TusC, a sulfurtransferase complex subunit from Methylomonas, poses a mixed chemical problem. The site combines an exposed strand edge, with backbone groups available for hydrogen bonding, and neighbouring helices where hydrophobic side chains sit among charged ones. A binder has to make up for the water it displaces from all of them. Here the candidate is a 92-residue minibinder. All structures and binding outcomes below are computed predictions, and none has been measured.

Target: MKRYLFVLRQPPHQSARVQEVLDQILTTGAFDCPVTLLFLDDGVLQLVGRQTVDNRALKDTAATLGALGIYGVEQLYVERESLAKLGLAMDDLESSLVLQSIPRAAVGELMRGFDIVIAD

Starting binder: GKKYEKRKYIVRVKDEDGNEEFKGTITIVEFEDDDDEKYLVSPRVDSGSSRAKTRLMAKIIGYFENGEDLDEEEEEEEDDDVDFDIDLFDNN

Predicted starting complex, target first:
């Protein structure tokens, strides 16, 4: 099996595109291909938890993220500098997700650990 | 810079009657890194249907895991612009 990394840079405001990528992630996981996610730039906004906003996130989006563990998503990374640029901290993100913070300087090495990198 | 190859695949999916159900593109940038082949893949769909996106991803998986064809047309150029994710590889 090849190793897949999804790089997610689009904000949830563009919900059609976010749903496209989530469907692709779930499809890849359903084929038992190992999947890892990296959120950077405005994509980190997809991770903002209900505890940070007044339940403005769609229930379907939260349910879809929760289902990722069922379909073979192995790891979720979030770029530290992207959070800082938006005034966010790890505590602002969805608490049910197991997230690993990485600095921008480590992104290249992370990407080189995968065979296929999917852009959103 | 490193040598890379960019190919753009046009994906047309047809319904039971032979009519085009959706059209998308899959852009693949291939390059070598430390003797391993690496791929940056940029799928795009012209319509917003979630079914279309699922079928596009299934074609990507079939291509890489099973050696299946992506589409009926292939565009390839060696010298073109590269998707901006390549810059992320160089910042390490």
């Amino acid at each position: 099996m090849k190793r897949y990394l999804f790089v997610l840079r689009q904000p949830p405001h563009q919900s059609a595109r976010v749903q496209e990528v989530l469907d692709q992630i779930l499809t890849t996981g359903a084929f038992d291909c190992p999947v890892t996610l990296l959120f950077l730039d405005d994509g980190v906004l997809q991770l903002v938890g209900r505890q940070t906003v007044d339940n403005r996130a769609l229930k379907d989006t939260a349910a879809t993220l929760g289902a990722l563990g069922i379909y073979g998503v192995e790891q979720l990374y979030v770029e530290r500098e992207s959070l800082a640029k938006l005034g966010l901290a790890m505590d602002d993100l969805e608490s049910s997700l197991v997230l690993q913070s990485i600095p921008r300087a480590a992104v290249g090495e992370l990407m080189r650990g995968f065979d296929i990198v999917i852009a959103d | 810079g490193k040598k890379y190859e960019k190919r753009k695949y046009i994906v047309r999916v047809k319904d039971e009657d032979g009519n085009e159900e959706f059209k998308g593109t899959i852009t693949i940038v291939e390059f070598e890194d430390d003797d391993d082949e690496k791929y940056l893949v940029s799928p795009r769909v012209d319509s917003g249907s979630s079914r279309a996106k699922t079928r596009l991803m299934a074609k990507i998986i079939g291509y890489f895991e099973n050696g299946e064809d992506l589409d009926e047309e292939e565009e390839e150029e060696e010298d073109d612009d590269v998707d901006f994710d390549i810059d992320l590889f160089d910042n390490n």

In the starting model, binder strand 3 pairs with the target's strand edge, with binder helices 1 and 2 adding side-chain contacts. Each mutant is compared with the parent, meaning the best design so far. Changes always refer to the binder.

## Mutant 1: Y39N/P43I/I61T

On strand 3, Y39 rests against target I116 and P43 against target I118. I61, in helix 1, touches target T27, T28 and F31. With these changes, the binder is predicted to grip worse. N39 keeps the backbone pairing but loses the side-chain contact, I43 still meets target I118, and T61 touches only target Y4. Lost hydrophobic packing at 39, 61 or both is the likely cost, and the parent stays.

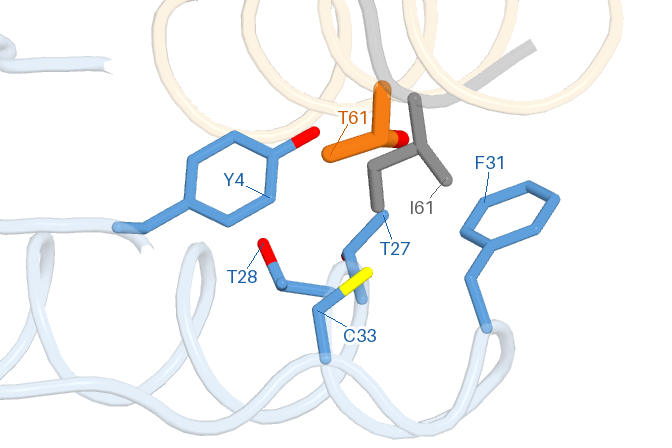
I61T near target Y4, T27, T28 and F31, with the old side chain gray, the new one orange and target residues blue. Here and below, any dashes link polar atoms that lie close in one sampled model; the text counts only contacts that most of the models share.

## Mutant 2: F89I/N91L

In helix 2, F89 lies against target M111 and R112, while N91 only grazes target A105. With F89I/N91L, predicted binding holds steady. I89 turns up beside target V7 and R9, and L91 has no lasting partner. Binder F84 takes over the old contacts of F89, which may compensate. Neither change is kept.

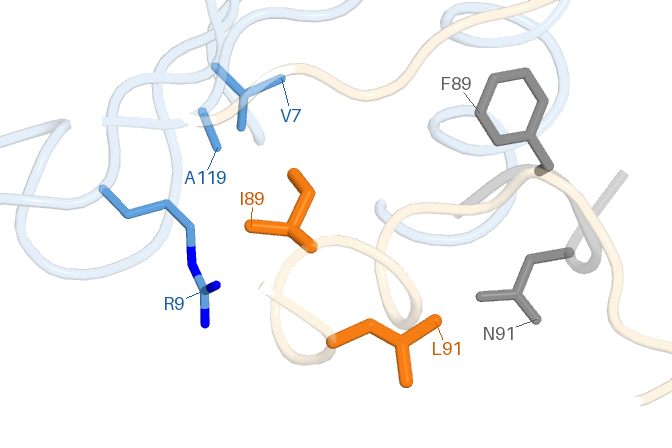
F89I/N91L near target V7, R9 and A119, with the old binder overlaid on the new pose.

## Mutant 3: S42N/K53R

S42, on strand 3, brushes target A119, and K53, in helix 1, leans on target E20. The prediction for this pair is no change from the parent. Both new residues do much what the old ones did, as one might expect from conservative swaps, so the parent stands.

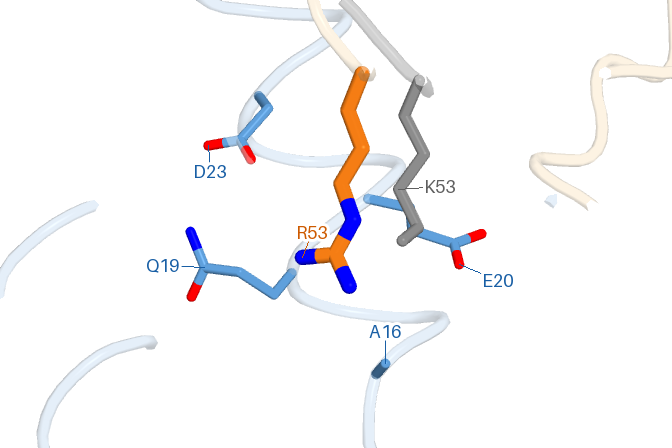
K53R beside target A16, Q19, E20 and D23.

## Mutant 4: Y39K/T54Y/M57Y

Y39 covers target I116. In helix 1, T54 scarcely reaches target D23 and T27, while M57 spreads over target Y4, F6, Q24, T27 and I118. With all three changed, the modelled grip is about the same. K39 preserves both the strand pairing and the side-chain contact. Y54 meets target V21 and Q24, and Y57 meets target F6, V21 and I118, but binder I61 leaves target T27 and T28. Gains and losses seem to cancel, and nothing carries forward.

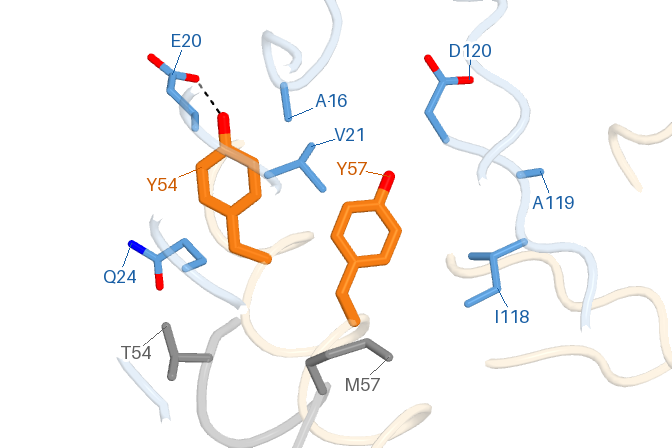
M57Y and T54Y near target E20, V21, Q24 and I118.

## Mutant 5: K53T/D85L

K53 lies against target E20, and D85, in helix 2, forms a salt bridge with target R9. With K53T/D85L, predicted binding improves, and this becomes the parent. L85 gives up the bridge and settles among target V7, M111, V117 and A119, while neighbouring binder F84 gains target L40. T53 touches target E20, D23 and Q24.

An exposed salt bridge often earns little, because both partners are already well hydrated. Burying leucine in a nonpolar patch plausibly earns more, although the two changes are not tested separately.

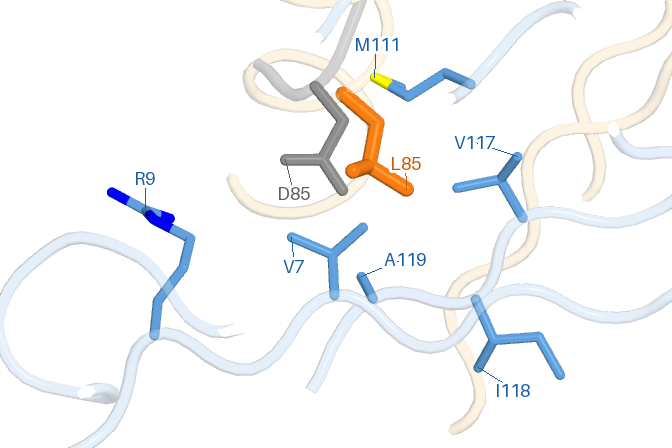
D85L among target V7, R9, M111, V117 and A119.

## Mutant 6: S50N/T53Y/E65T

Along helix 1, S50 hydrogen bonds to target D23, and T53 touches target E20, D23 and Q24. E65 contacts target M1, K2 and C33, hydrogen bonding to target Y4 and the K2 backbone. This mutant is computed to be level with the parent and is not kept. The binder repositions: N50 loses its partner, Y53 reaches target R17, E20 and D120, and T65 retains only the bond to target Y4. A new salt bridge from binder D33 to target R112 may help offset the losses.

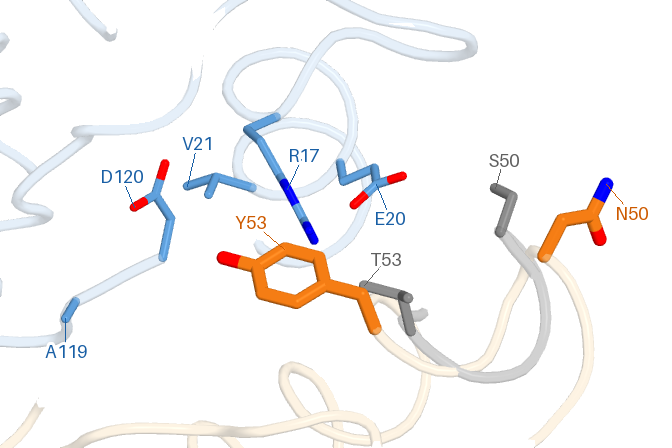
T53Y and S50N near target R17, E20 and D120, with the old binder overlaid on the new pose.

## Mutant 7: F64Y/L85M

F64, in helix 1, sits against target K2 and I116, and L85 occupies its nonpolar patch. With F64Y/L85M, the binder is expected to grip worse. Y64 loses target K2, while M85 keeps target V7 and A119 but loses M111 and V117. Both swaps look mild, yet an added hydroxyl or a more flexible, unbranched chain could spoil a close fit. Both are dropped.

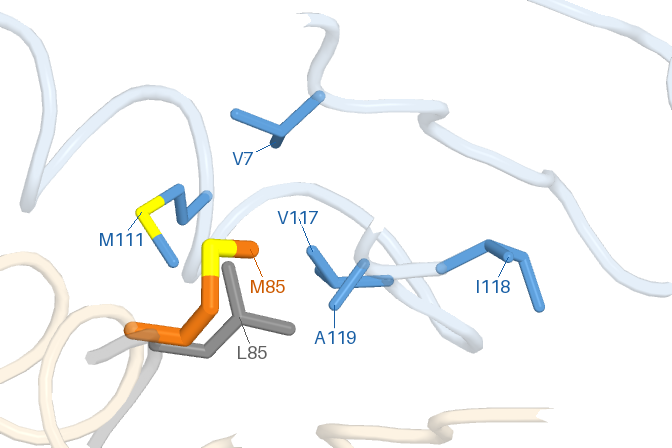
L85M among target V7, M111, V117 and A119.

## Mutant 8: K38S/M57Q/L88V

K38, on strand 3, hydrogen bonds to the backbone of target R112 and F114. M57 has its broad contact around target Q24 and T27, and L88, in helix 2, meets target R104, V107 and M111. With these changes, computed binding holds steady, so the parent remains. S38 keeps the bond to target F114, and V88 keeps the same neighbours. Q57 hydrogen bonds to target Q24 and T28, perhaps repaying its lost hydrophobic contacts.

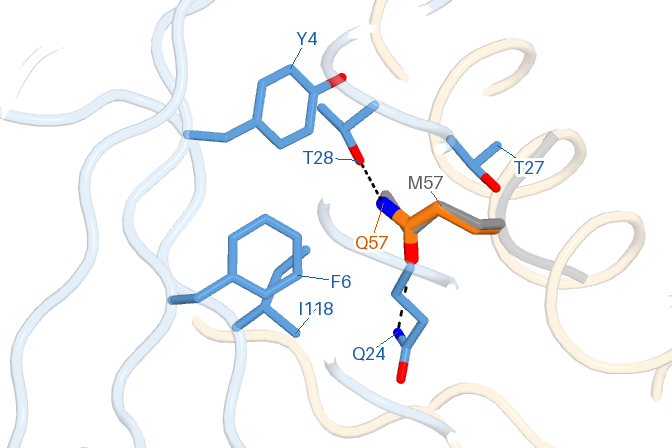
M57Q near target Y4, F6, Q24, T27 and T28.

## Mutant 9: E37Q/L40P/F84G

Loop residue E37 skims target D115, L40 on strand 3 touches target V117, and F84 in helix 2 touches target R9 and L40. The modelled result is a tie with the parent, which stays. Q37 reaches target R112, P40 lies along target D115 to V117, and the G84 backbone bonds to target R9. Proline often disrupts strands, and binder K38 and Y39 do lose hydrogen bonds. New ones from binder V41 and S42 may make up the difference.

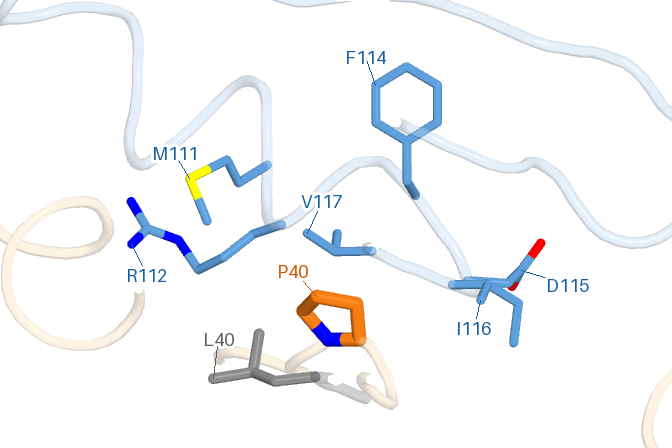
L40P beside target D115, I116 and V117, with the old binder overlaid on the new pose.

## Mutant 10: V45F/F89Y/D90E

Loop residue V45 hardly reaches target E20. In helix 2, F89 rests on target M111 and R112, and D90 has no consistent contact. With V45F/F89Y/D90E, the binder is predicted to grip better, and all three enter the parent. F45 lies against target Q24, and binder V41 regains target I118. Y89 keeps the old contacts, including a backbone hydrogen bond to target R112, and E90 stays unengaged.

The larger surface of F45 is a plausible contributor. However, binder T53 and M57 each lose some packing, and no single change can take the credit.

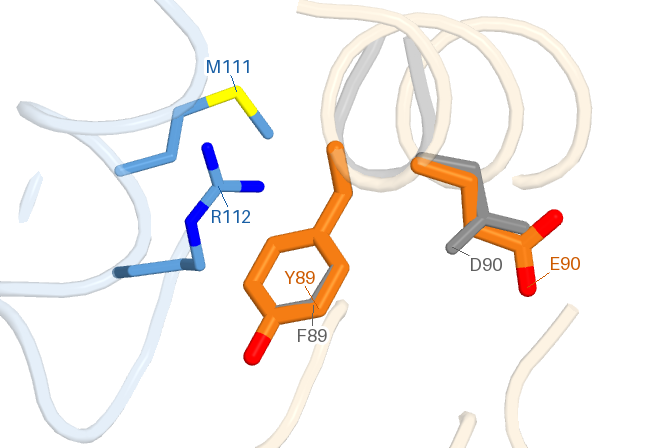
F89Y and D90E shown with target M111 and R112.

## Mutant 11: T54L/M57R

In this parent, T54 hydrogen bonds to target T27, and M57 touches target Q24 and T27. With T54L/M57R, predicted binding weakens. L54 trades its bond for contact with target D23 and Q24, and R57 bonds to target Q24. Binder F45, S50 and T53 all lose contacts along the same target helix. The bulkier pair may crowd this stretch, or the arginine may be costly to desolvate. Neither is kept.

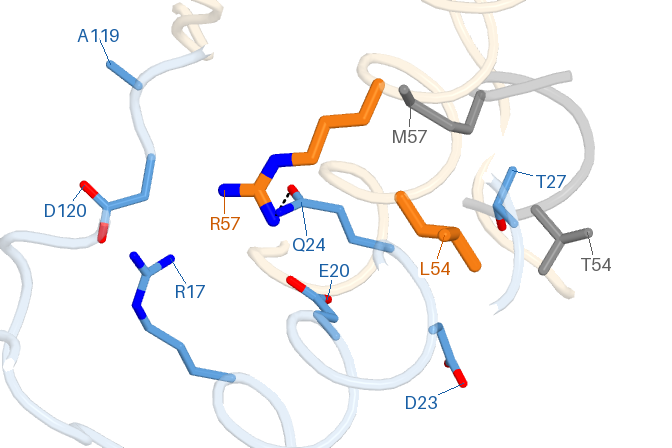
M57R and T54L near target E20, D23, Q24 and T27.

## Mutant 12: A52L/E73I/D81N

A52 in helix 1 and E73 on strand 4 have no regular target partner. D81, in helix 2, grazes target R9, A119 and D120. The prediction shows no real change from the parent, which is retained. L52 and I73 stay off the interface, probably explaining why their hydrophobicity adds nothing. N81 touches target A119 and bonds to the target D120 backbone, without evident benefit.

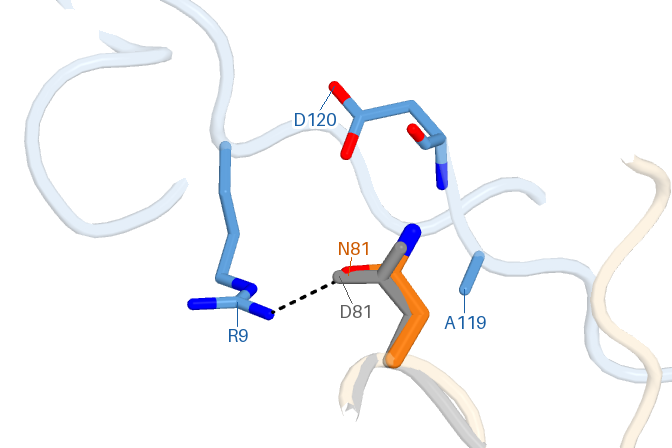
D81N beside target R9, A119 and D120.

## Mutant 13: S42V/I61T/F64W

S42 brushes target A119, I61 covers target T27, T28 and F31, and F64 meets target K2 and I116. With these changes, the modelled grip is far worse, and the mutant is discarded. V42 remains marginal, T61 only skims target Q24, and W64 loses target K2. Binder Y39, V41 and P43 also lose packing on the target strand. Both mutants containing I61T have fared poorly, suggesting that threonine is too small and polar here, though it never appears alone.

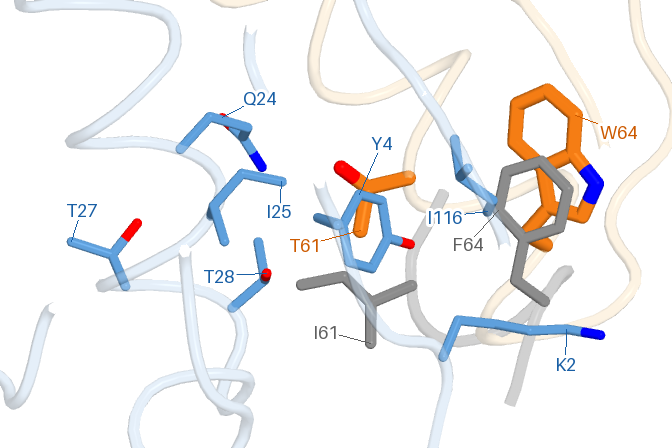
I61T and F64W near target K2, Y4, Q24, T27, T28 and I116.

## Mutant 14: E65Q/D83E

E65 touches target M1, K2 and C33 and bonds to target Y4 and the K2 backbone. D83, in helix 2, has no stable contact. With E65Q/D83E, computed binding weakens, so the parent stays. Q65 remains beside target K2 and C33 but makes neither hydrogen bond, and E83 is still unengaged. The amide probably substitutes poorly for a carboxylate that accepts bonds through both oxygens. The earlier, tolerated T65 did keep the bond to target Y4.

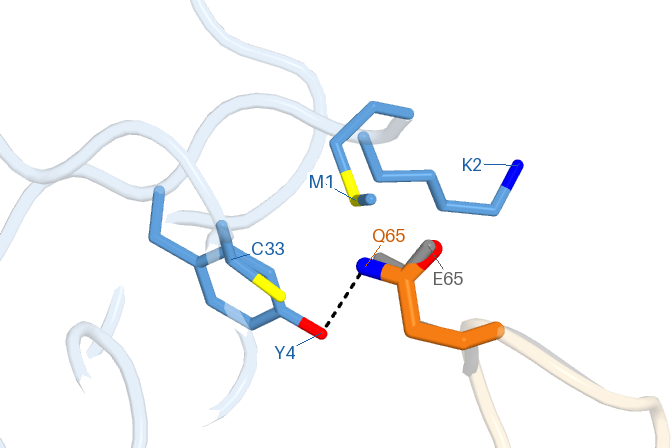
E65Q beside target M1, K2, Y4 and C33.

## Mutant 15: D36L/F64A

Loop residue D36 lightly touches target D115, and F64 spans target K2 and I116. This pair is a predicted step back from the parent and is dropped. L36 finds no lasting partner, and A64 reaches only target I116. Binder I61, E65 and L85 also shed contacts, so removing the ring may loosen packing beyond its own position.

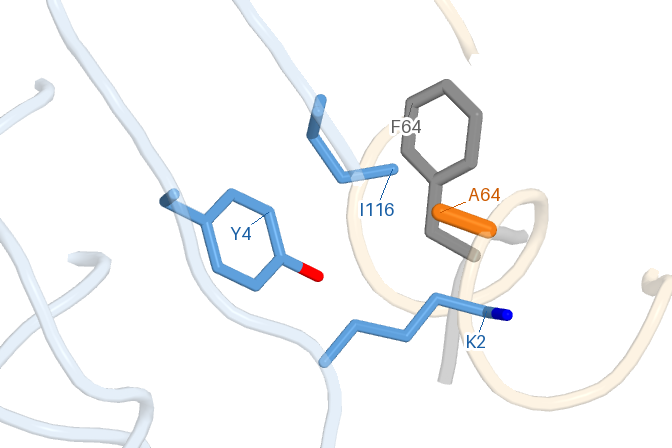
F64A near target K2, Y4 and I116.

## Mutant 16: P43D/I61M/F64W

P43 rests on target I118, I61 on target T27, T28 and F31, and F64 on target K2 and I116. With these changes, the binder is predicted to grip about the same, and the parent stays. D43 forms a salt bridge with target R17 and a hydrogen bond with target Q24, but sits near the like charge of target E20. M61 covers target Y4, T28 and F31. W64 keeps the old partners and adds a bond to target Y4. Tryptophan can apparently fit at 64, perhaps provided that 61 stays large and hydrophobic.

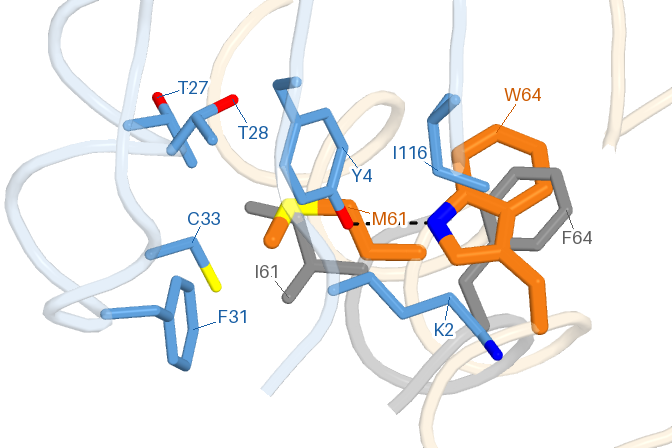
I61M and F64W near target K2, Y4, T28, F31 and I116.

## The resulting design

The best design carries V45F/K53T/D85L/F89Y/D90E, from mutants 5 and 10, and is predicted to bind far better than the start.

Final binder: GKKYEKRKYIVRVKDEDGNEEFKGTITIVEFEDDDDEKYLVSPRFDSGSSRATTRLMAKIIGYFENGEDLDEEEEEEEDDDVDFLIDLYENN

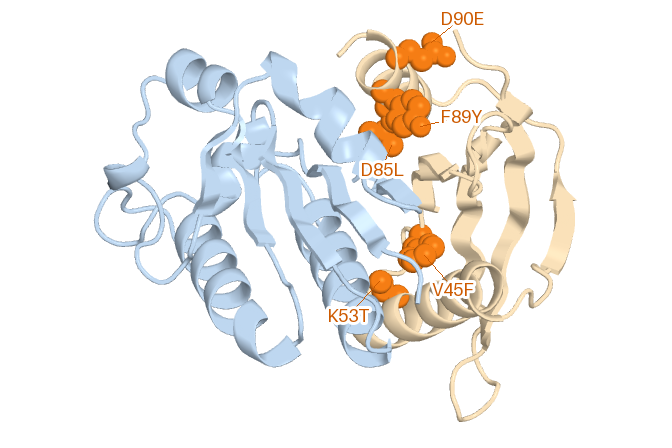
The final complex, with the target pale blue, the binder pale orange and side chains that differ from the start as orange spheres.

The predictions favor a binder that pairs with the target strand at D115, V117 and A119, through the backbone of binder Y39 and V41, and supports that pairing with hydrophobic packing. In helix 2, that means leucine at 85 against target V7, M111, V117 and A119, with a nonpolar residue at 88. The best design also has aromatics at 45 and 89, though their separate contributions are unknown.

In helix 1, the models favor a sizeable hydrophobic residue at 61 against target T28 and F31, an aromatic at 64 that reaches both target K2 and I116, and a side chain at 65 that hydrogen bonds to target Y4. Small hydroxyl-bearing residues at 50, 53 and 54 suit the polar face of the target helix, although other combinations are tolerated.

Since every change came with others, the warnings are inferences: avoid threonine at 61, alanine at 64, glutamine at 65, and the pairs T54L/M57R and F64Y/L85M. Hydrophobic side chains that never reach the target bring no predicted gain.